Q: The target is acylphosphatase. What is it, and what does the binder look like at the start?
Target sequence: MIGSHISIYGEVQGSGFRSWAKEESLKLNLSGWARKASDGSIEIFVQGEQESVNSFISLCWDGPSFAHVDDVLAQDGQHDEGLVGFEIY
Starting antibody Fv: VH: DVQLVESGGGLVQPGGSLRLSCTVSGITSSKYSVTWVRQAPGKGLEYIGYIDPSDSASYADSVKGRFTISKDTSKNTVYLQMNSLRAEDTAVYYCARGNKYYVNFSLWGQGTLVTVSS VL: DIQMTQSPSTLSASVGDRVTITCQSSQNLGYLNRLSWYQQKPGKAPKLLIYWASSLQSGVPSRFSGSGSGTEFTLTISSLQPDDFATYYCAGGTDDSPFTFGQGTKLEIK

The two are predicted to dock like this:
């Protein structure tokens, strides 16, 4: 059980990225959240099994069909035992 | 399609300076990372440093204080300013898309040769 | 800084052989397993093969595979092809360290 804090850069806000992230996280049995950031990026936290977290990060380079991703930064994150499901903020 | 092209290599004397360019095309915004990697003749790959989407730079210990990475977002160009050059800085210099937070360096430039010699 | 140590330095093999190259890091690379493998031919830029220690890059033949975690990692080529004679590098890092390459392994035709 691991967590990752992910920042997605590019033409990504307004693309359905957060809804896409929720859908993909649920398929991978991940919990977490997604939000818009003021610098134009999308911030995502996911937690779960290592292989599922790594798969999710890799999928972020593609994103939803209307997104154009320029960069994906993933840092180690602490597991949040209070976090259940996937919230969009 | 994203492409990276290095330029600015050449012959320089020890103690001299040289600025390399990495021109990034096919990018939709100014928010991207570029990593510099070098390879001395007949030797392996050596990480130099990167610049992230926020224009913050990080460096390997071997070049810290002598090399500076910067970005000109109006030209989509990343620079490697090399000062106080030494013979051991002789190498082919590559730029690659990405940084240490995502080790998927799938996209590289062709490289540019820097020779530091008297 | 992390030191990445590859072995062997040189490996001679024939087409059809199974080969294994190892990479050892001086520090645990953490739970994300930020370890990648690259192939390089003379005069060319490196080509990504494997990332996250075991994930195969798009377009890379399935005869390439990676494994390992923590400090010890392997690249395996299950049936060597003529195009696979090259130099191979591992590279890795953590949130707290610079990204570092191994010294390389030259894979030569026997």
């Amino acid at each position: 059980m691991i967590g990752s804090h992910i920042s997605i850069y590019g033409e990504v806000q307004g693309s359905g990225f957060r809804s896409w992230a929720k859908e993909e996280s649920l398929k991978l049995n991940l919990s977490g959240w997604a939000r818009k950031a003021s610098d134009g990026s999308i911030e995502i936290f996911v937690q779960g099994e290592q292989e599922s977290v790594n798969s999710f990060i890799s999928l972020c380079w593609d994103g939803p069909s209307f997104a154009h991703v320029d960069d994906v930064l993933a840092q180690d994150g602490q597991h949040d035992e209070g976090l259940v499901g996937f919230e969009i903020y | 399609d994203v492409q990276l092209v290095e330029s600015g290599g050449g012959l320089v004397q020890p103690g001299g300076s040289l600025r390399l360019s990495c021109t990034v095309s096919g990018i939709t915004s100014s928010k991207y990372s570029v990593t510099w990697v070098r390879q001395a003749p007949g030797k392996g790959l050596e990480y130099i440093g990167y610049i992230d989407p926020s224009d913050s730079a990080s460096y390997a210990d071997s070049v810290k204080g002598r090399f500076t990475i910067s970005k000109d977002t109006s030209k989509n160009t990343v620079y490697l300013q090399m000062n106080s050059l030494r013979a051991e800085d002789t190498a082919v210099y590559y730029c690659a898309r990405g940084n240490k937070y995502y080790v998927n360096f799938s996209l590289w430039g062709q490289g540019t040769l820097v020779t530091v010699s008297s | 800084d992390i030191q990445m140590t590859q072995s062997p330095s040189t490996l001679s093999a024939s087409v059809g052989d199974r080969v294994t190259i190892t990479c050892q890091s001086s520090q645990n690379l953490g739970y994300l397993n930020r370890l990648s493998w690259y192939q390089q031919k003379p005069g060319k830029a490196p080509k990504l093969l494997i990332y996250w220690a075991s994930s195969l890059q798009s377009g890379v033949p399935s005869r390439f595979s990676g494994s390992g975690s923590g400090t010890e990692f392997t690249l395996t080529i299950s049936s060597l092809q003529p195009d696979d004679f090259a130099t191979y590098y591992c590279a890795g890092g953590t949130d707290d360290s610079p990204f570092t390459f191994g010294q390389g392994t030259k894979l030569e035709i026997k």

A: Acylphosphatase is a small enzyme that splits acyl phosphates, and the sequence may be one domain of it. The binder is an antibody Fv, with residues numbered sequentially along each chain. All structures and outcomes here are computed: they are predicted changes in binding, not measured ones.

Q: What does the site offer?

A: It joins a strand surface, including target H68 and D70 to D76, to a helix face with target N54, I57, S58 and W61. Target D70, D71 and D76 are acidic, while I57, W61 and L73 offer greasy surface. In the starting model, the heavy chain covers D70, D71 and the I57/W61 patch, and the light chain sits around D76, I2 and N54.

Q: The first variant carries three substitutions: heavy-chain Y32→F in CDR-H1, heavy-chain Y102→G in CDR-H3 and light-chain L32→I in CDR-L1. What happens?

A: It is predicted to diminish binding greatly, so the start remains the best design so far. Heavy-chain Y102 packs on target I57 and W61 and hydrogen-bonds to S58 and W61; light-chain L32 packs on target D76, and heavy-chain Y32 has only slight contact with D70 and D71. The model finds no reliable placement for the variant, so its new contacts can't be read. Glycine has no side chain to replace the tyrosine's packing, which may contribute, but the three changes can't be separated.

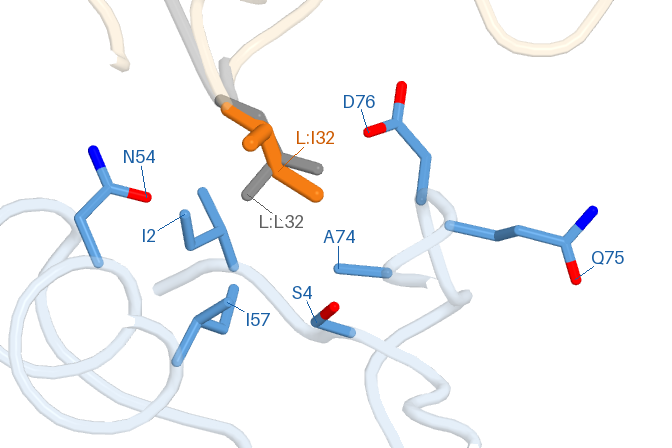
Light-chain L32→I near target I2, I57, A74 and D76, with the old side chain gray, the new one orange and the target's residues blue. Each close-up shows one of several predicted models, with close polar atoms joined by dashes; the text counts only contacts that most of the models share.

Q: Next, heavy-chain P53→Q in CDR-H2, with Y101→R and Y102→N in CDR-H3 of the same chain?

A: Predicted binding is far weaker, and the start is kept. P53 packs on target Y9, D71 and L73; Y101 packs on L73 and Q75 and pairs backbone to backbone with A74; Y102 covers I57 and W61. Again no trustworthy docked arrangement emerges. Polar or charged side chains probably suit the greasy parts of this surface less well, though no single substitution can be blamed.

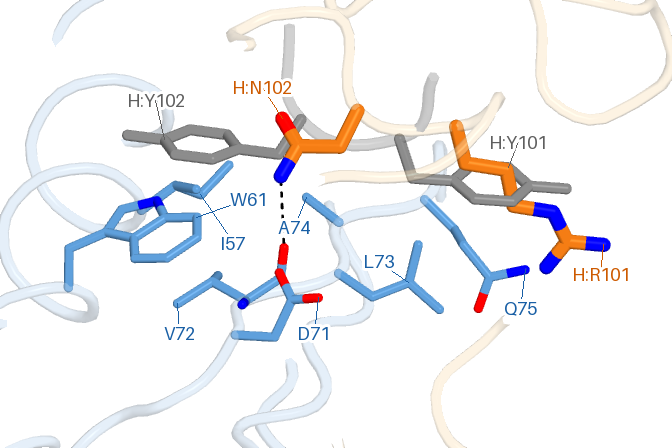
Heavy-chain Y102→N and Y101→R near target I57, W61, L73, A74 and Q75.

Q: And heavy-chain Y101→R and Y102→R together with light-chain L32→K?

A: This ranks far lower than the start, which stays in place. The same two tyrosine contacts are at stake, along with light-chain L32 against target D76. Added positive charge might seem attractive beside acidic D76, yet the model doesn't hold the complex together. One likely cost is placing a charged arginine where Y102 met I57 and W61, but the variant doesn't isolate it.

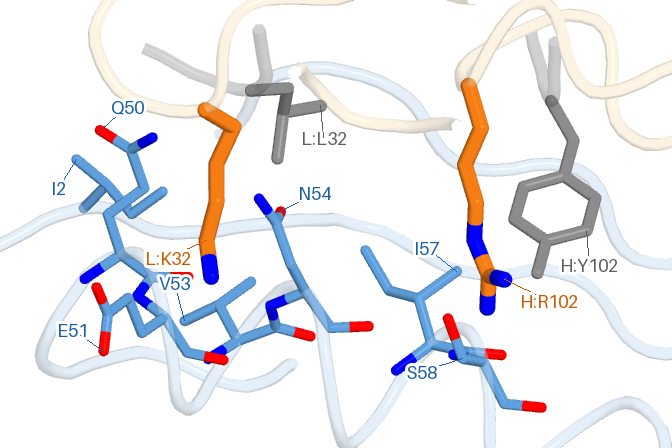
Heavy-chain Y102→R and light-chain L32→K laid onto the earlier design's pose, near target I2, N54, I57 and S58.

Q: What about heavy-chain S29→L in CDR-H1 with light-chain L32→H?

A: The pair is computed to be strongly unfavorable and is dropped. Heavy-chain S29 hydrogen-bonds to target D70 through both its backbone and its side chain. Leucine's side chain can't form such a bond, a plausible loss beside an acidic residue. Light-chain L32→H changes at the same time, and the variant has no dependable pose, so the share of each is unknown.

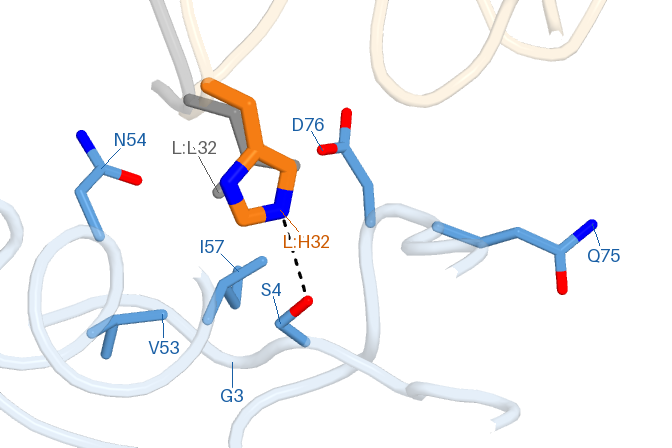
Light-chain L32→H near target S4, N54, I57, Q75 and D76.

Q: Now heavy-chain S30→G in CDR-H1, light-chain Y31→L in CDR-L1 and light-chain S55→T in CDR-L2?

A: Predicted binding is stronger, and all three substitutions carry forward. Light-chain Y31 packs on target I2; L31 still does, and its backbone gains a hydrogen bond to Q50. A greasy leucine plausibly suits I2. Heavy-chain G30 only grazes D70, light-chain T55 has no steady target contact, and heavy-chain Y101 loses its backbone pairing with A74. The gain belongs to the set, not to any one member.

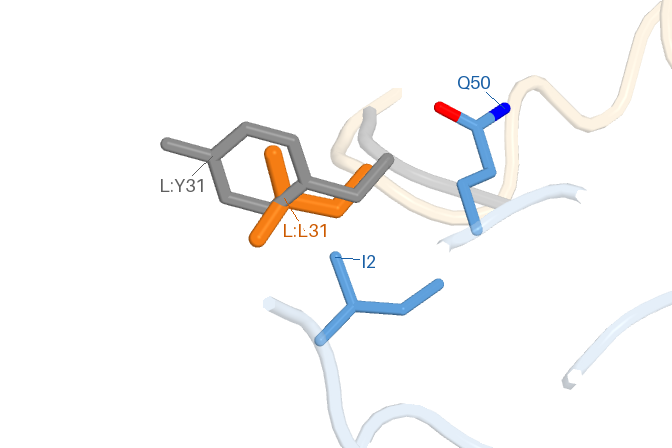
Light-chain Y31→L near target I2 and Q50.

Q: On that background, heavy-chain Y101→T and light-chain L32→V?

A: This variant ranks lower, so neither substitution is kept. Y101 packs on target L73, A74 and Q75, whereas T101 only grazes A74 and Q75. Light-chain L32 packs on Q75 and D76, while V32 makes only light contacts. Heavy-chain R97 and Y102 also lose their packing on W61. Both new side chains are smaller, which may explain the thinner contact.

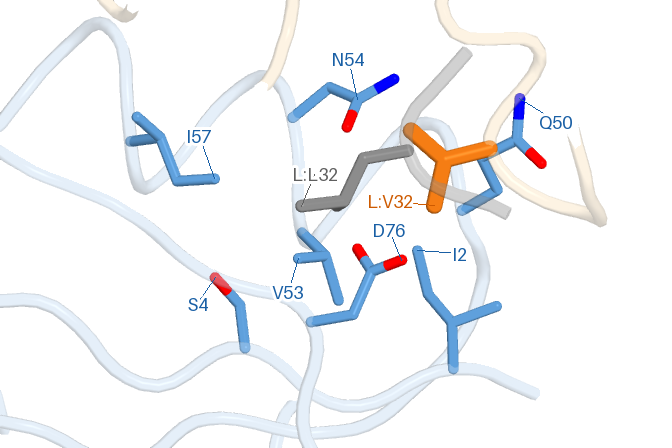
Light-chain L32→V near target I2, Q50, N54, I57 and D76.

Q: Heavy-chain Y32→F returns, this time with light-chain T94→N in CDR-L3?

A: The pair is predicted to strengthen binding and becomes part of the best design so far. The contacts at the changed positions offer little explanation: heavy-chain residue 32 touches target D70 and D71 only lightly before and after, and light-chain residue 94 has no steady contact either way. Elsewhere, the backbones of heavy-chain G26 and light-chain L31 gain hydrogen bonds to H68 and D76, and light-chain L32 shifts its packing from D76 to I57.

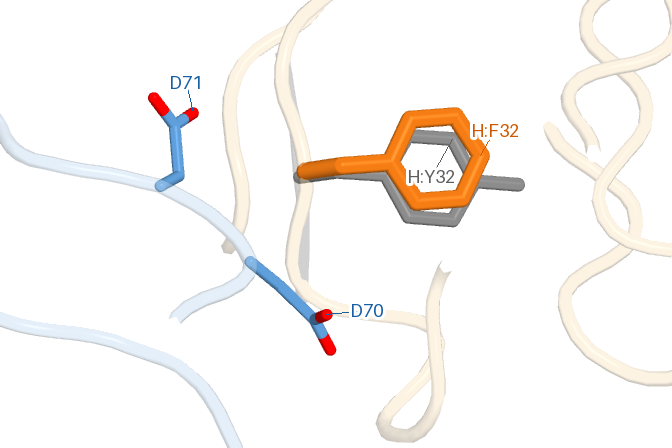
Heavy-chain Y32→F near target D70 and D71.

Q: Heavy-chain Y102→L with light-chain L32→T?

A: Predicted binding is about unchanged, so the best design so far stays as it is. Heavy-chain Y102 packs on target I57 and W61 and hydrogen-bonds to W61; L102 gives up that bond but packs on W61, V72 and A74. Light-chain T32 packs on N54 in place of leucine's contacts with S4, I57 and A74. Leucine, still greasy, probably preserves much of the tyrosine's packing role.

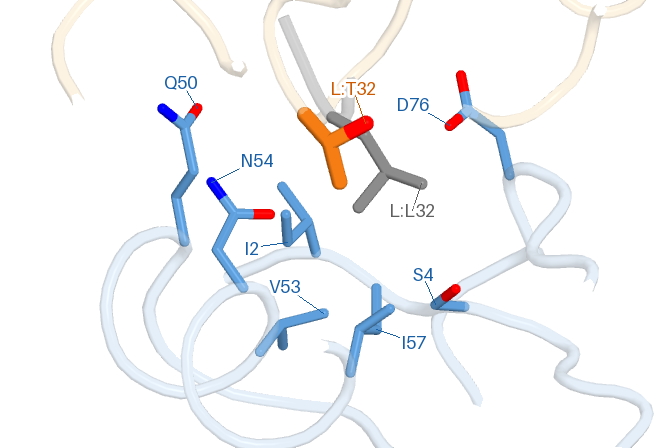
Light-chain L32→T near target I2, S4, N54, I57 and D76.

Q: Heavy-chain K31→V in CDR-H1 and light-chain D95→L in CDR-L3?

A: The pair is predicted to diminish binding greatly and isn't adopted. Heavy-chain residue 31 packs on target Y9 with either side chain. Light-chain D95 packs on Q75 and D76, and its side chain hydrogen-bonds to D76's backbone; L95 keeps only packing on D76. Leucine removes a like charge near D76 but also that polar bond, which may matter more. The paired K31→V leaves this uncertain.

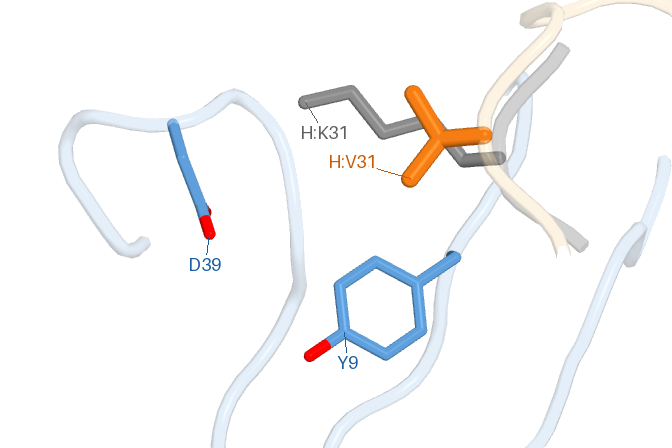
Heavy-chain K31→V near target Y9 and D39.

Q: Heavy-chain R97→H in CDR-H3 with light-chain R34→V in CDR-L1?

A: Predicted binding is far weaker, and both arginines stay. Heavy-chain R97 packs on target W61 and hydrogen-bonds to D70's backbone; H97 only brushes W61, D70 and D71. Light-chain R34 forms a salt bridge with D76 and hydrogen-bonds to A74's backbone, while V34 has no steady contact. Losing positive charge on an acidic surface is a reasonable explanation, although the two positions aren't tested apart.

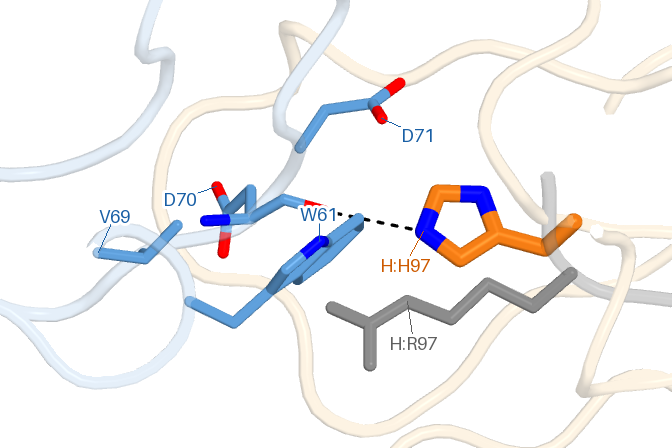
Heavy-chain R97→H near target W61, D70 and D71.

Q: Heavy-chain N99→M and Y101→N, both in CDR-H3?

A: The combination is predicted to boost binding, and both substitutions are carried forward. N99 makes only slight contact with target D71 and L73, while M99 packs on I57, W61 and V72. Y101 gives up its packing on L73 and Q75 and its backbone pairing with A74, but N101's side chain hydrogen-bonds to A74's backbone. Heavy-chain R97 also gains a salt bridge with D71. Methionine's greasy bulk likely helps, but the pair shares the credit.

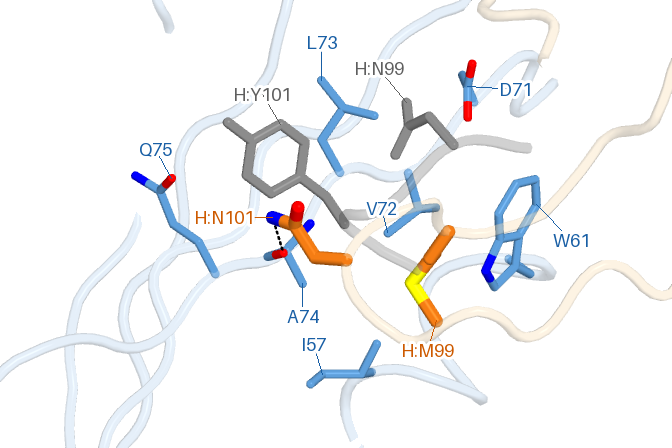
Heavy-chain Y101→N and N99→M near target I57, W61, V72, L73 and A74.

Q: Light-chain L32→D in CDR-L1 and D96→Y in CDR-L3?

A: This variant ranks higher and becomes the best design so far. The contacts don't explain why. Light-chain L32 packs on target I2 and Q50, whereas D32 loses that packing and places a negative charge near acidic D76, which looks unhelpful. Light-chain residue 96 has no steady target contact before or after.

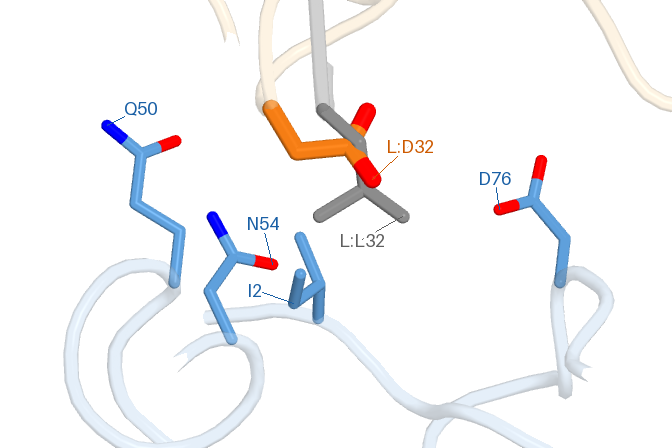
Light-chain L32→D near target I2, Q50, N54 and D76.

Q: Heavy-chain S33→N in CDR-H1 with light-chain D95→E in CDR-L3?

A: The pair is computed to be strongly unfavorable and is rejected. N33 keeps both the backbone and side-chain hydrogen bonds to target D71 and adds packing there. Light-chain E95 keeps the negative charge near D76 but loses the hydrogen bond to D76's backbone and the packing on Q75. Glutamate's extra length may fit poorly. Heavy-chain R97 also loses its salt bridge with D71, so the cause remains shared.

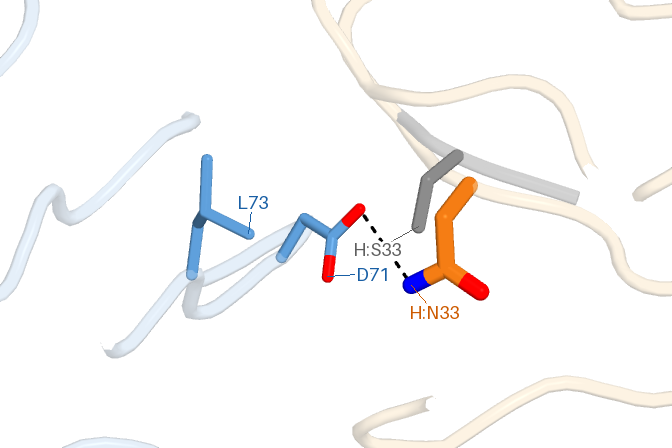
Heavy-chain S33→N near target D71 and L73.

Q: Heavy-chain S29→N in CDR-H1 and D52→I in CDR-H2, plus light-chain W52→K in CDR-L2?

A: Predicted binding drops sharply, and none of the three is retained. Heavy-chain S29 packs on target G10 and makes backbone and side-chain hydrogen bonds to D70. Heavy-chain D52 has no steady target contact, while light-chain W52 packs on N54 and I57. The variant yields no reliable interface to inspect. Replacing a broad aromatic side chain with charged lysine may cost greasy contact, but the other substitutions could contribute.

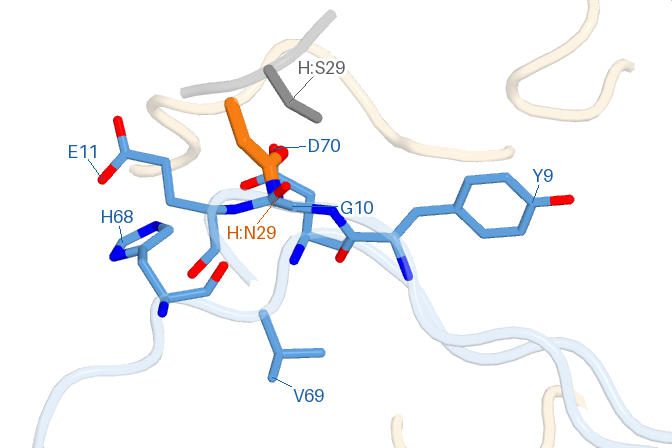
Heavy-chain S29→N laid onto the earlier design's pose, near target G10, E11, H68 and D70.

Q: Heavy-chain Y50→V in CDR-H2 and R97→I in CDR-H3?

A: This ranks far lower, and the best design so far is unchanged. Y50 only grazes target L73, whereas R97 hydrogen-bonds to D70's backbone and forms a salt bridge with D71. Isoleucine can do neither with its side chain, a likely loss beside two acidic residues. Still, the model gives no dependable pose, and Y50→V is present too.

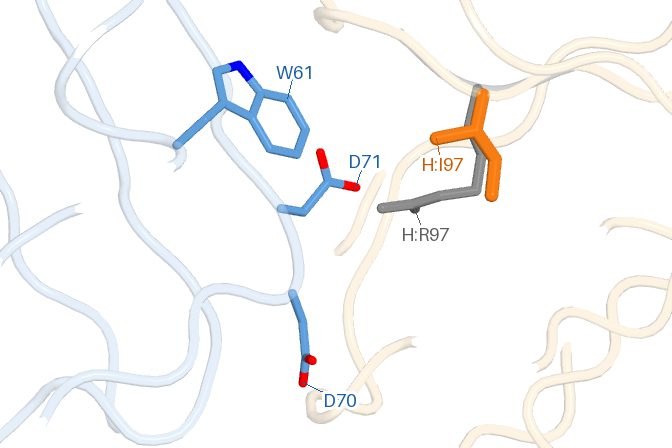
Heavy-chain R97→I laid onto the earlier design's pose, near target W61, D70 and D71.

Q: Which design finishes best overall?

A: It is the one reached with light-chain L32→D and D96→Y, on top of the earlier substitutions that were kept. Its predicted binding is far stronger than the start's, and its modelled interface is confident.
Final design: VH: DVQLVESGGGLVQPGGSLRLSCTVSGITSGKFSVTWVRQAPGKGLEYIGYIDPSDSASYADSVKGRFTISKDTSKNTVYLQMNSLRAEDTAVYYCARGMKNYVNFSLWGQGTLVTVSS VL: DIQMTQSPSTLSASVGDRVTITCQSSQNLGLDNRLSWYQQKPGKAPKLLIYWASTLQSGVPSRFSGSGSGTEFTLTISSLQPDDFATYYCAGGNDYSPFTFGQGTKLEIK

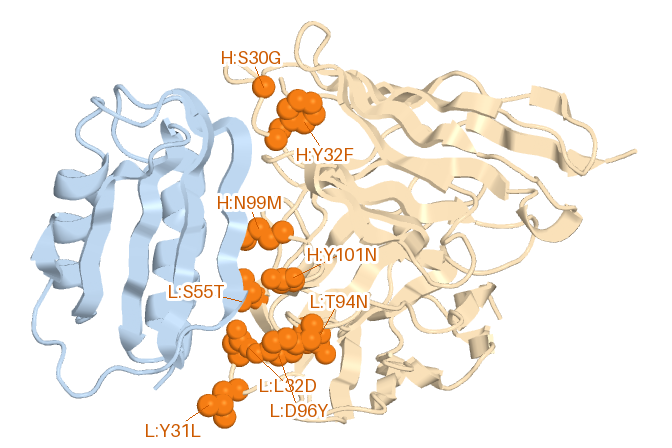
The whole final complex, with the target pale blue, the binder pale orange and the side chains that differ from the start as orange spheres.

Q: What, then, does this target want from a binder?

A: The predictions favor small polar residues in CDR-H1 against the acidic strand: heavy-chain T28 and S29 at target D70, and S33 at D71. T28 is never varied, and the losses at S29 and S33 come with other substitutions. They also favor positive charge at heavy-chain R97, facing D70 and D71, and at light-chain R34, facing D76.

Near target I57 and W61, greasy bulk looks best. Heavy-chain M99 fits that pattern, and position 102 tolerates leucine in place of tyrosine, while every variant with glycine, asparagine or arginine there fares far worse. Light-chain W52 covers N54 and I57, and L31 suits I2. Heavy-chain residue 101 needn't be aromatic: asparagine can reach A74's backbone, though its gain comes alongside M99.

Light-chain D95 seems worth keeping, since both leucine and glutamate accompany large predicted losses, each with a second substitution. Light-chain position 32 is harder to read: aspartate appears in the best design despite lying near D76, so it's no general case for negative charge there. The main things to avoid are stripping the arginines from the acidic surface, putting polar or charged groups at heavy-chain 102, and crediting one substitution with what a group achieves.